The starting design is a nanobody with no settled way of sitting on its target: the modelling cannot place it with confidence. The target is a conserved plasmid protein from Treponema primitia, possibly a single domain of it.

Target sequence: MGYEIRFLDSALEDVDSIIVYLSQFYPSTPQKFLDALERCTVNLKNNPVMYALYPDNPAFRRVVLSDYLVFYKVDEEKSLVEIYRILHGSRNLSQNIPEQGSQ

Starting nanobody: QVQLQESGGGLVQAGGSLRLSCAASGGSGHLKLMAWFRQAPGKAREFAAGIDLDDGTTDYEDSVKGRFTISRDNAKNTMYLQMNSLKPEDTAVYYCAAGRIIGGDTIDGPGEYHYWGKGTQVTVSS

Co-folded model of the target and the binder:
């Protein structure tokens, strides 16, 4: 069963911010992050429910990706995985994750 | 965010040539793909030519192979499309696109392209 991956604008903004941050360190670090993210999305195309529901807001599922958390939803009707946010695991997640039932 | 600006479009007679340019600015870098898509009147937007920025691999839609050549100038973050032997059916709005292959798709897959220009019109008269 093949799903398509769609990054929402908020997730693309997260990727850009992460790349800017990681570029301040070792030159290979941003590319390692991008490679890991691609492996994650390939896994999600093959098994979109592979990762657990996020307990604090079960509208989302959560992938641990090194120091980052990838938050996504599965739209079974459209066979679509929507990537909503990619956040550093040390952040206050309650302030950065969309509220349940909000838009 | 990455911003893309196309130029070089215009009116040309069949058999002629045009060179499109796409300048990339802003953003965080680490783009892996750049491509040209085109949309003819009343049709869906379709892949025309693309390039993998890391290894230089190119891909072309069959109807443009041998006539179009995609290239880039990394020093200026500019991509080019050399279009030779133009035909009336090449008439379209040409869009520059860029992406990072973070969705696990291929160079001709529109889902890998996250940043898009506003397009430039190419008109080929008979």
């Amino acid at each position: 069963m093949g799903y398509e991956i769609r990054f929402l604008d908020s997730a693309l903004e997260d990727v850009d911010s992460i790349i800017v941050y990681l570029s301040q360190f070792y030159p290979s670090t941003p590319q390692k992050f991008l490679d890991a993210l691609e492996r994650c999305t390939v896994n999600l195309k093959n098994n979109p429910v592979m990762y657990a529901l996020y307990p604090d807001n079960p509208a989302f599922r959560r992938v641990v990706l090194s120091d980052y958390l990838v938050f996504y939803k599965v739209d079974e009707e459209k066979s679509l995985v929507e990537i909503y946010r990619i956040l550093h695991g040390s952040r206050n997640l309650s302030q950065n994750i969309p509220e349940q039932g909000s838009q | 965010q990455v911003q893309l600006q196309e130029s070089g479009g215009g009116l040309v007679q069949a058999g002629g040539s045009l060179r499109l340019s796409c300048a990339a600015s802003g953003g965080s870098g680490h783009l892996k793909l750049m491509a040209w898509f085109r949309q003819a009147p009343g049709k869906a937007r379709e892949f025309a030519a693309g390039i993998d920025l890391d290894d230089g691999t190119t891909d072309y839609e069959d109807s443009v192979k041998g006539r179009f050549t995609i290239s880039r100038d990394n020093a200026k973050n500019t991509m080019y499309l050399q279009m030779n032997s133009l035909k009336p059916e090449d008439t379209a709005v040409y869009y520059c696109a860029a992406g990072r292959i973070i969705g696990g798709d291929t160079i001709d897959g529109p889902g890998e392209y996250h940043y898009w220009g506003k397009g430039t019109q190419v008109t080929v008269s008979s």

The structures and binding effects described here are all model predictions, and experiments might show something different. Residues are numbered sequentially along each chain, not by an antibody scheme. Each mutant carries one substitution in the nanobody and is compared with the incumbent, the best design so far.

If H30->I is made in CDR1, the binder is predicted to bind the target less well. A polar ring gives way to a branched aliphatic side chain, but neither design has a dependable pose, so no contact explains the drop.

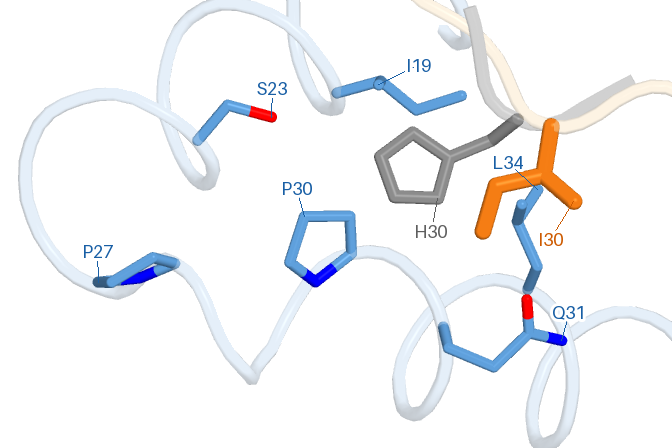
H30->I with the target's I19, S23, P27, P30, Q31 and L34; in close-ups the old side chain is gray, the new one orange and the target blue. In every panel, a dashed line is a polar contact in that particular model; only those that persist from model to model count as bonds in the text.

The R100->Y mutant, in CDR3, is expected to bind about as strongly as the incumbent. The arginine had no reliable placement, whereas the tyrosine packs against the target's V15, I19 and L34 and hydrogen bonds to its D16. A ring with a polar tip suits a hydrophobic patch edged by an acid, but plausible contacts do not guarantee a gain, and R100 stays.

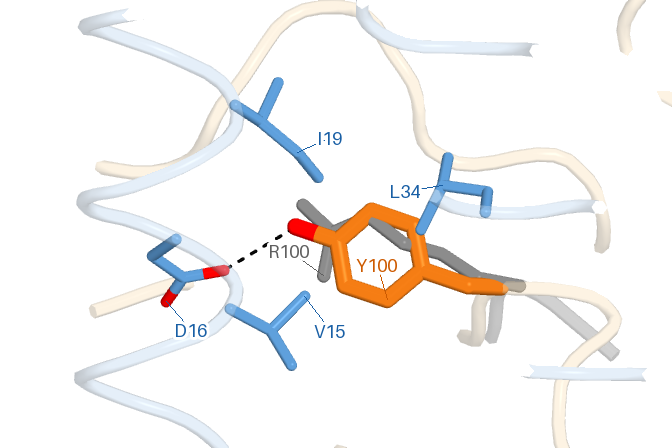
R100->Y with the target's V15, D16, I19 and L34.

With G109->S, also in CDR3, predicted binding stays put. Serine adds a small polar group and limits backbone freedom, yet the pose remains uncertain. The substitution is not kept.

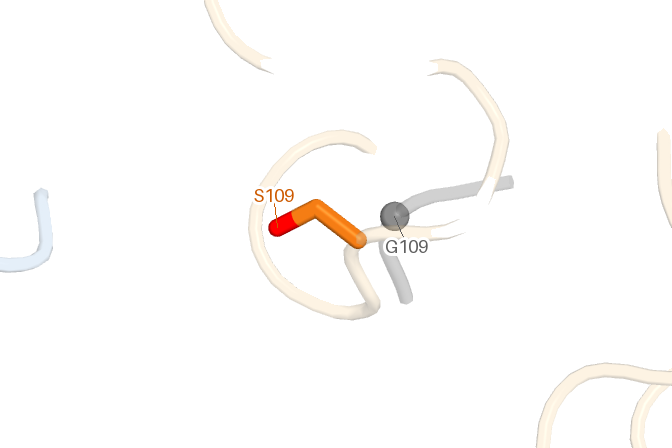
G109->S, with no target residue near enough to be drawn.

If Y115->R is made at the end of CDR3, binding is expected to weaken. An aromatic ring becomes a flexible, positively charged chain. With neither design firmly placed, the loss cannot be traced to a target residue.

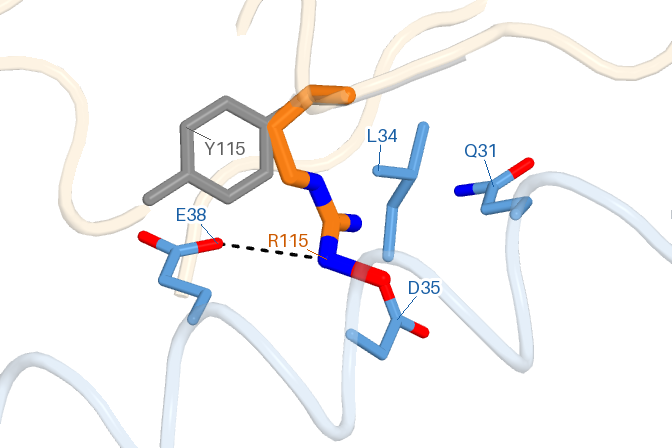
Y115->R with the target's Q31, L34, D35 and E38, the old binder laid onto the new pose.

The H30->S mutant binds less strongly in the model, and its pose is still unresolved. Serine and isoleucine differ in polarity but both remove a ring, which hints that ring shape matters here.

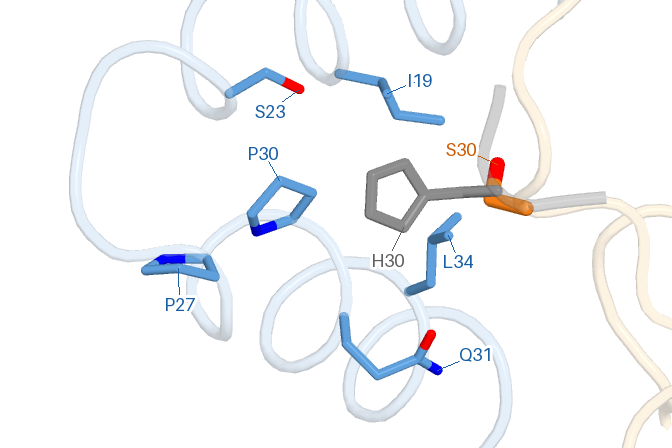
H30->S with the target's I19, S23, P27, P30, Q31 and L34.

For D105->E in CDR3, computed binding holds level. The negative charge is preserved and extended by one carbon, with no trustworthy contacts before or after. D105 is retained.

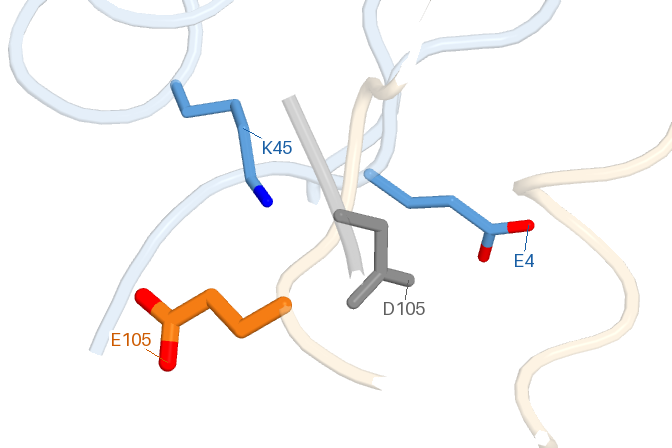
D105->E with the target's E4 and K45.

If its neighbor is changed instead, by G104->E, the prediction is weaker binding. Glutamate adds bulk and charge where there was no side chain, though without a settled pose these effects cannot be separated.

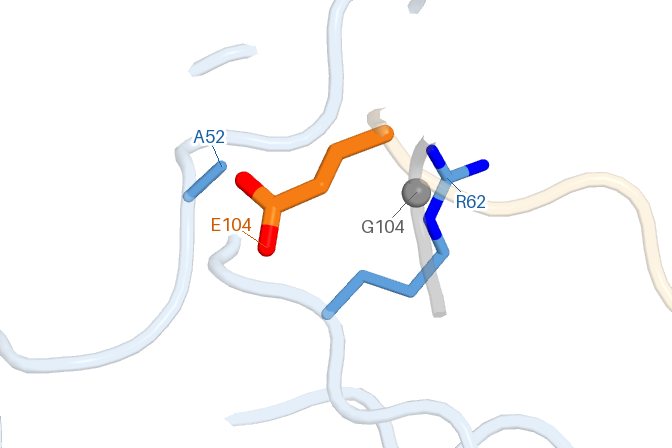
G104->E with the target's A52 and R62, the old binder laid onto the new pose.

The Y115->Q mutant is predicted to bind less strongly. Again there are no reliable contacts to read. Since both a neutral and a charged replacement fall short, something particular to tyrosine, perhaps its ring, seems useful.

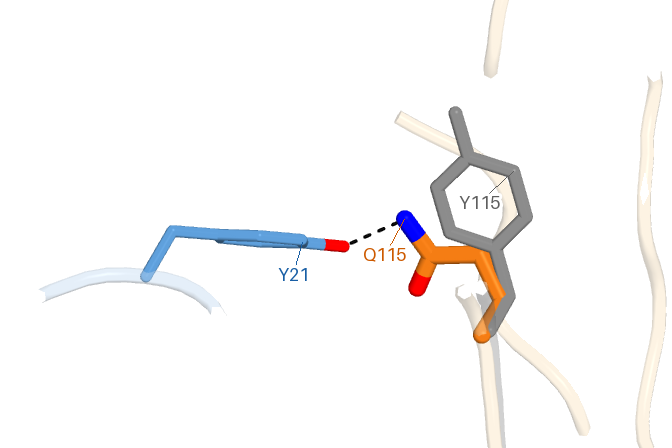
Y115->Q with the target's Y21, the old binder laid onto the new pose.

With R100->G, modelled binding goes down and the pose stays uncertain. Tyrosine could stand in for arginine while glycine cannot, suggesting that this position needs a substantial side chain. The starting design is still the incumbent.

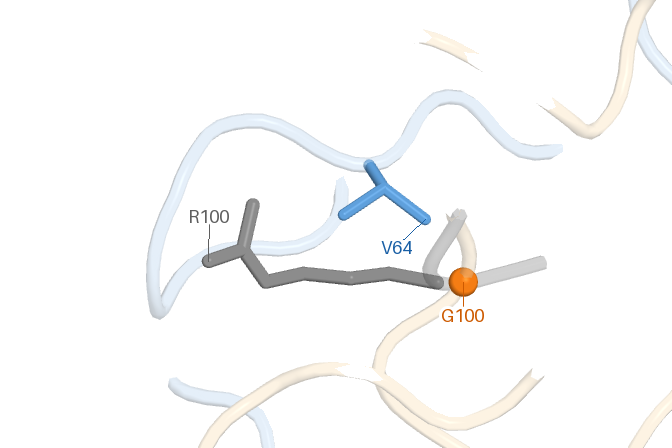
R100->G with the target's V64, the old binder laid onto the new pose.

If H30->Y is made, the binder is predicted to bind better. Where the histidine had no definite placement, the tyrosine packs against the target's helical residues P30, Q31 and L34 and hydrogen bonds to the backbone of its loop residue P27. A broad ring can cover this surface while a hydroxyl reaches the backbone. Isoleucine and serine each offer only part of that chemistry, and histidine is shorter, which may explain the preference. This mutant becomes the incumbent.

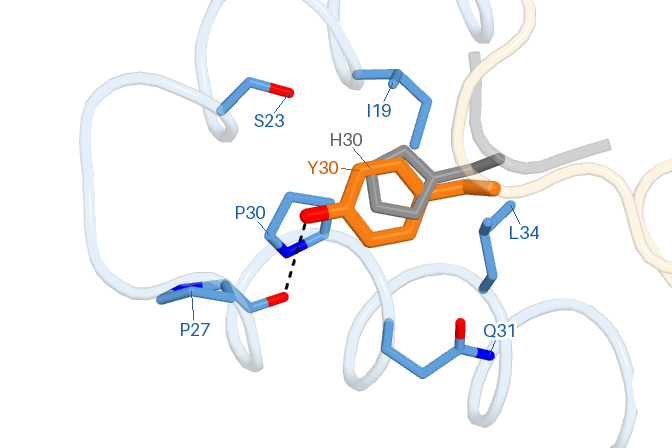
H30->Y with the target's I19, S23, P27, P30, Q31 and L34.

The G104->P mutant is expected to bind far less strongly. In the incumbent, the glycine just grazes the target's V42 and K45; with proline, the nanobody can no longer be placed reliably. Proline restricts the backbone and may forbid a loop shape that glycine allows.

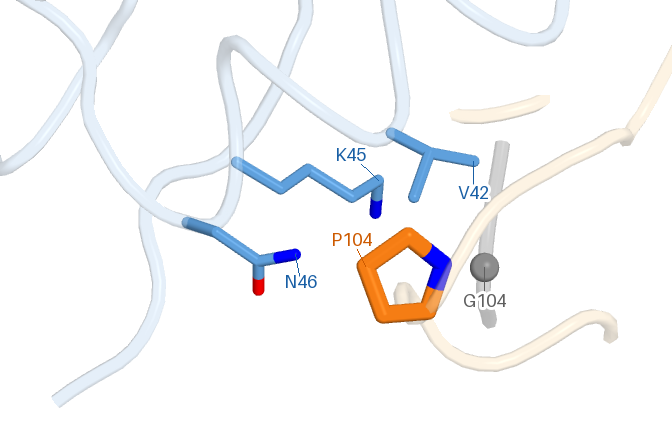
G104->P with the target's V42, K45 and N46, the mutant laid onto the earlier design's pose.

For I102->F in CDR3, predicted binding rises sharply. Both residues make the same backbone hydrogen bond to the target's E38, so the contacts at this position do not account for the gain. An effect on the loop's shape is possible. F102 joins Y30 in the incumbent.

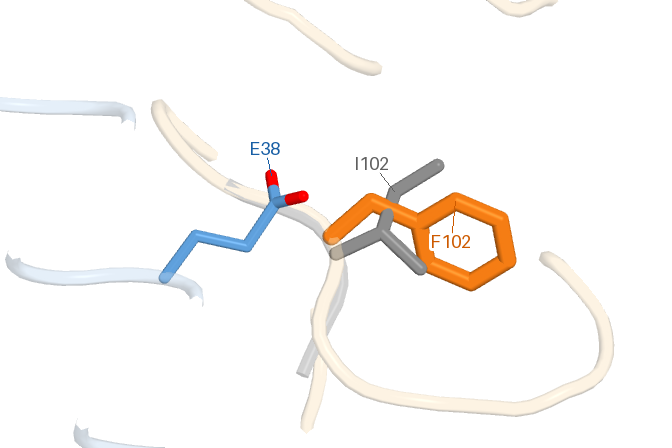
I102->F with the target's E38.

If G104->E is made on this new background, binding is predicted to be much weaker. The glycine only brushes the target's K45, while the glutamate packs against it and forms a salt bridge. However, the binder's F102 loses its backbone hydrogen bond to E38. An attractive charge pair apparently cannot pay for disturbing the loop, and the glycine stays.

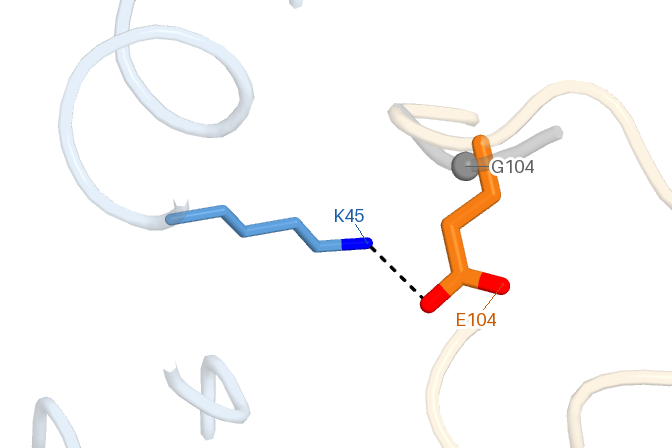
G104->E with the target's K45.

The G103->D mutant, one position earlier, binds more strongly in the model. The glycine's backbone already hydrogen bonds to the target's K45. Aspartate keeps that bond, adds a salt bridge to K45 and a hydrogen bond to T41, and packs against both. Elsewhere, the binder's R100 gains packing on the target's V15, while its I101 loses packing on L37. The likely lesson is that an acid helps near this lysine when it can be added with the backbone bonds intact. D103 is carried forward with Y30 and F102.

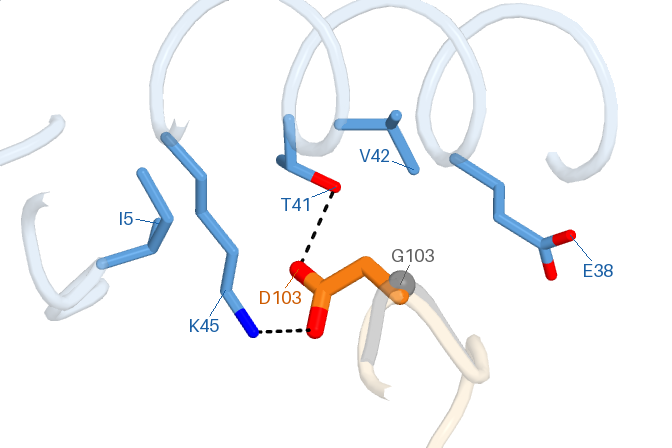
G103->D with the target's I5, E38, T41, V42 and K45.

With Y115->R, now made on this incumbent, computed binding falls steeply. The tyrosine packs against the target's D16 and hydrogen bonds to it; the arginine mutant has no dependable pose. Arginine might seem a natural partner for aspartate, but together with the glutamine result, this suggests that the flat ring and its hydroxyl matter more than charge. Y115 stays.

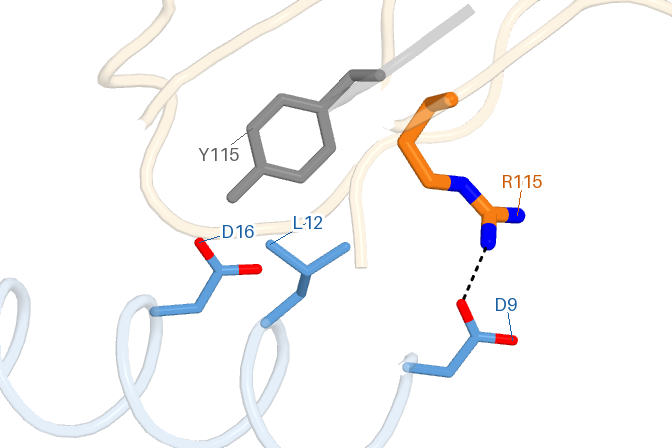
Y115->R with the target's D9, L12 and D16.

If F102->L is made, the binder is expected to bind about equally well. The backbone hydrogen bond to the target's E38 survives, the binder's D103 gains packing on V42, and its R100 loses packing on V15. An aromatic ring thus seems unnecessary. Leucine and phenylalanine both lack isoleucine's branch next to the backbone, which could matter to the loop. With no gain, F102 remains.

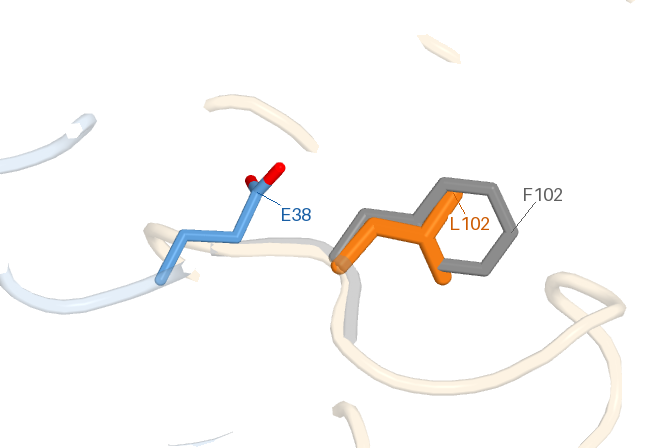
F102->L with the target's E38.

The G104->H mutant is predicted to bind far less strongly. The glycine's light touch on the target's K45 becomes an equally light one on V42. The binder's Y30 picks up packing on L34, but R100 loses V15, I101 loses L34, and F102 loses its backbone bond to E38. Glutamate, proline and histidine all do harm here, so the loop probably depends on glycine's small size or backbone freedom.

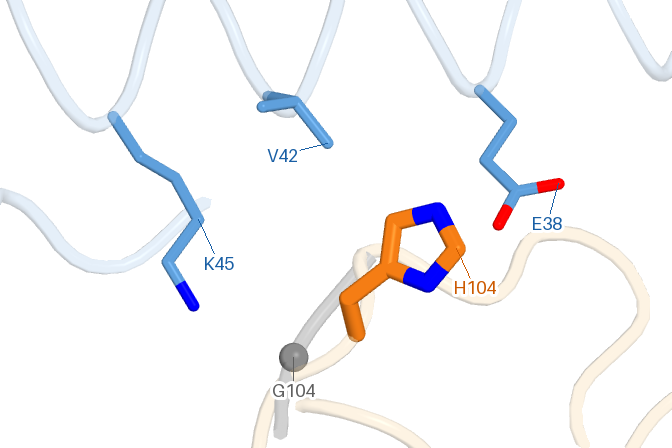
G104->H with the target's E38, V42 and K45.

For F102->Y, modelled binding drops sharply. With just one added hydroxyl, the residue loses its backbone hydrogen bond and scarcely reaches the target's E38. The binder's D103 also loses its backbone bond to K45, and packing is reshuffled: Y30 gains L34, D103 gains V42, I101 trades T41 for L37, and R100 loses V15. Since leucine is tolerated, the polar tip is the likely culprit, perhaps by shifting the loop. The incumbent stands.

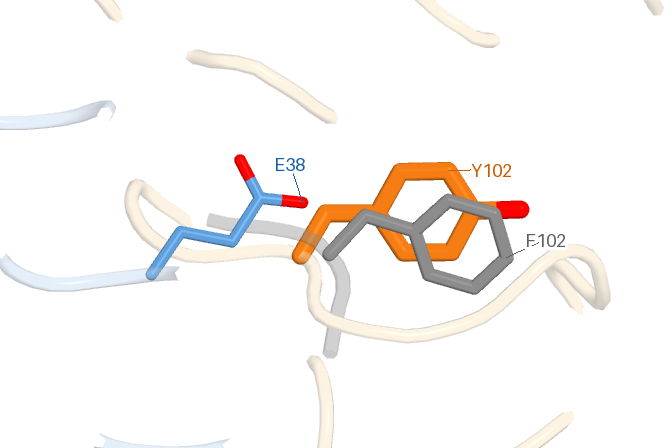
F102->Y with the target's E38.

The best design overall is H30->Y/I102->F/G103->D. It is predicted to bind far better than the start, with moderate confidence in its modelled interface.

Final nanobody: QVQLQESGGGLVQAGGSLRLSCAASGGSGYLKLMAWFRQAPGKAREFAAGIDLDDGTTDYEDSVKGRFTISRDNAKNTMYLQMNSLKPEDTAVYYCAAGRIFDGDTIDGPGEYHYWGKGTQVTVSS

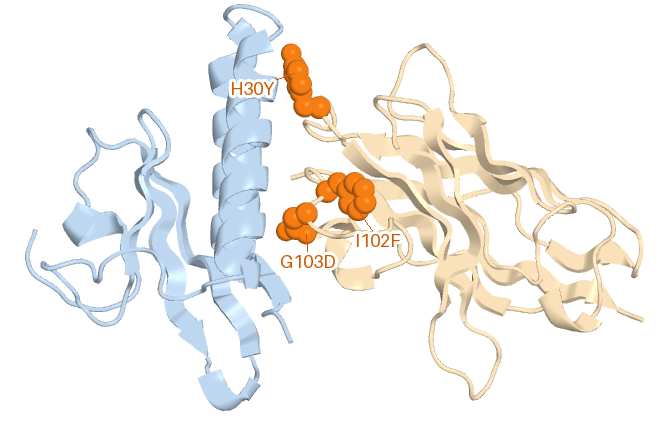
The whole final complex, with the target pale blue, the binder pale orange and side chains that differ from the start as orange spheres.

Against this target, the predictions favor a binder that covers a largely helical face, pairing hydrophobic packing with polar bonds. In CDR1 they favor tyrosine at position 30, which in the final model packs on the target's I19, P30 and Q31 and bonds to the backbone of P27. The target's D16 is a hub, taking a salt bridge from the binder's R100, a hydrogen bond and packing from Y115, and a backbone hydrogen bond from framework V2. Position 115 prefers tyrosine, and position 100 a large side chain such as the arginine that also packs on the target's V15 and L34.

The binder's I101 packs on the target's F7, L34, E38 and T41, its H114 packs on F7 and L12, and its E112 forms a salt bridge with K45, although none of these three was varied. For the loop running past the target's E38, T41 and K45, the predictions favor phenylalanine or leucine at 102, aspartate at 103 and glycine at 104. They disfavor isoleucine or serine at 30, glycine at 100, isoleucine or tyrosine at 102, arginine or glutamine at 115, and every replacement tried at 104, even one that gains a salt bridge while giving up the backbone bond to E38.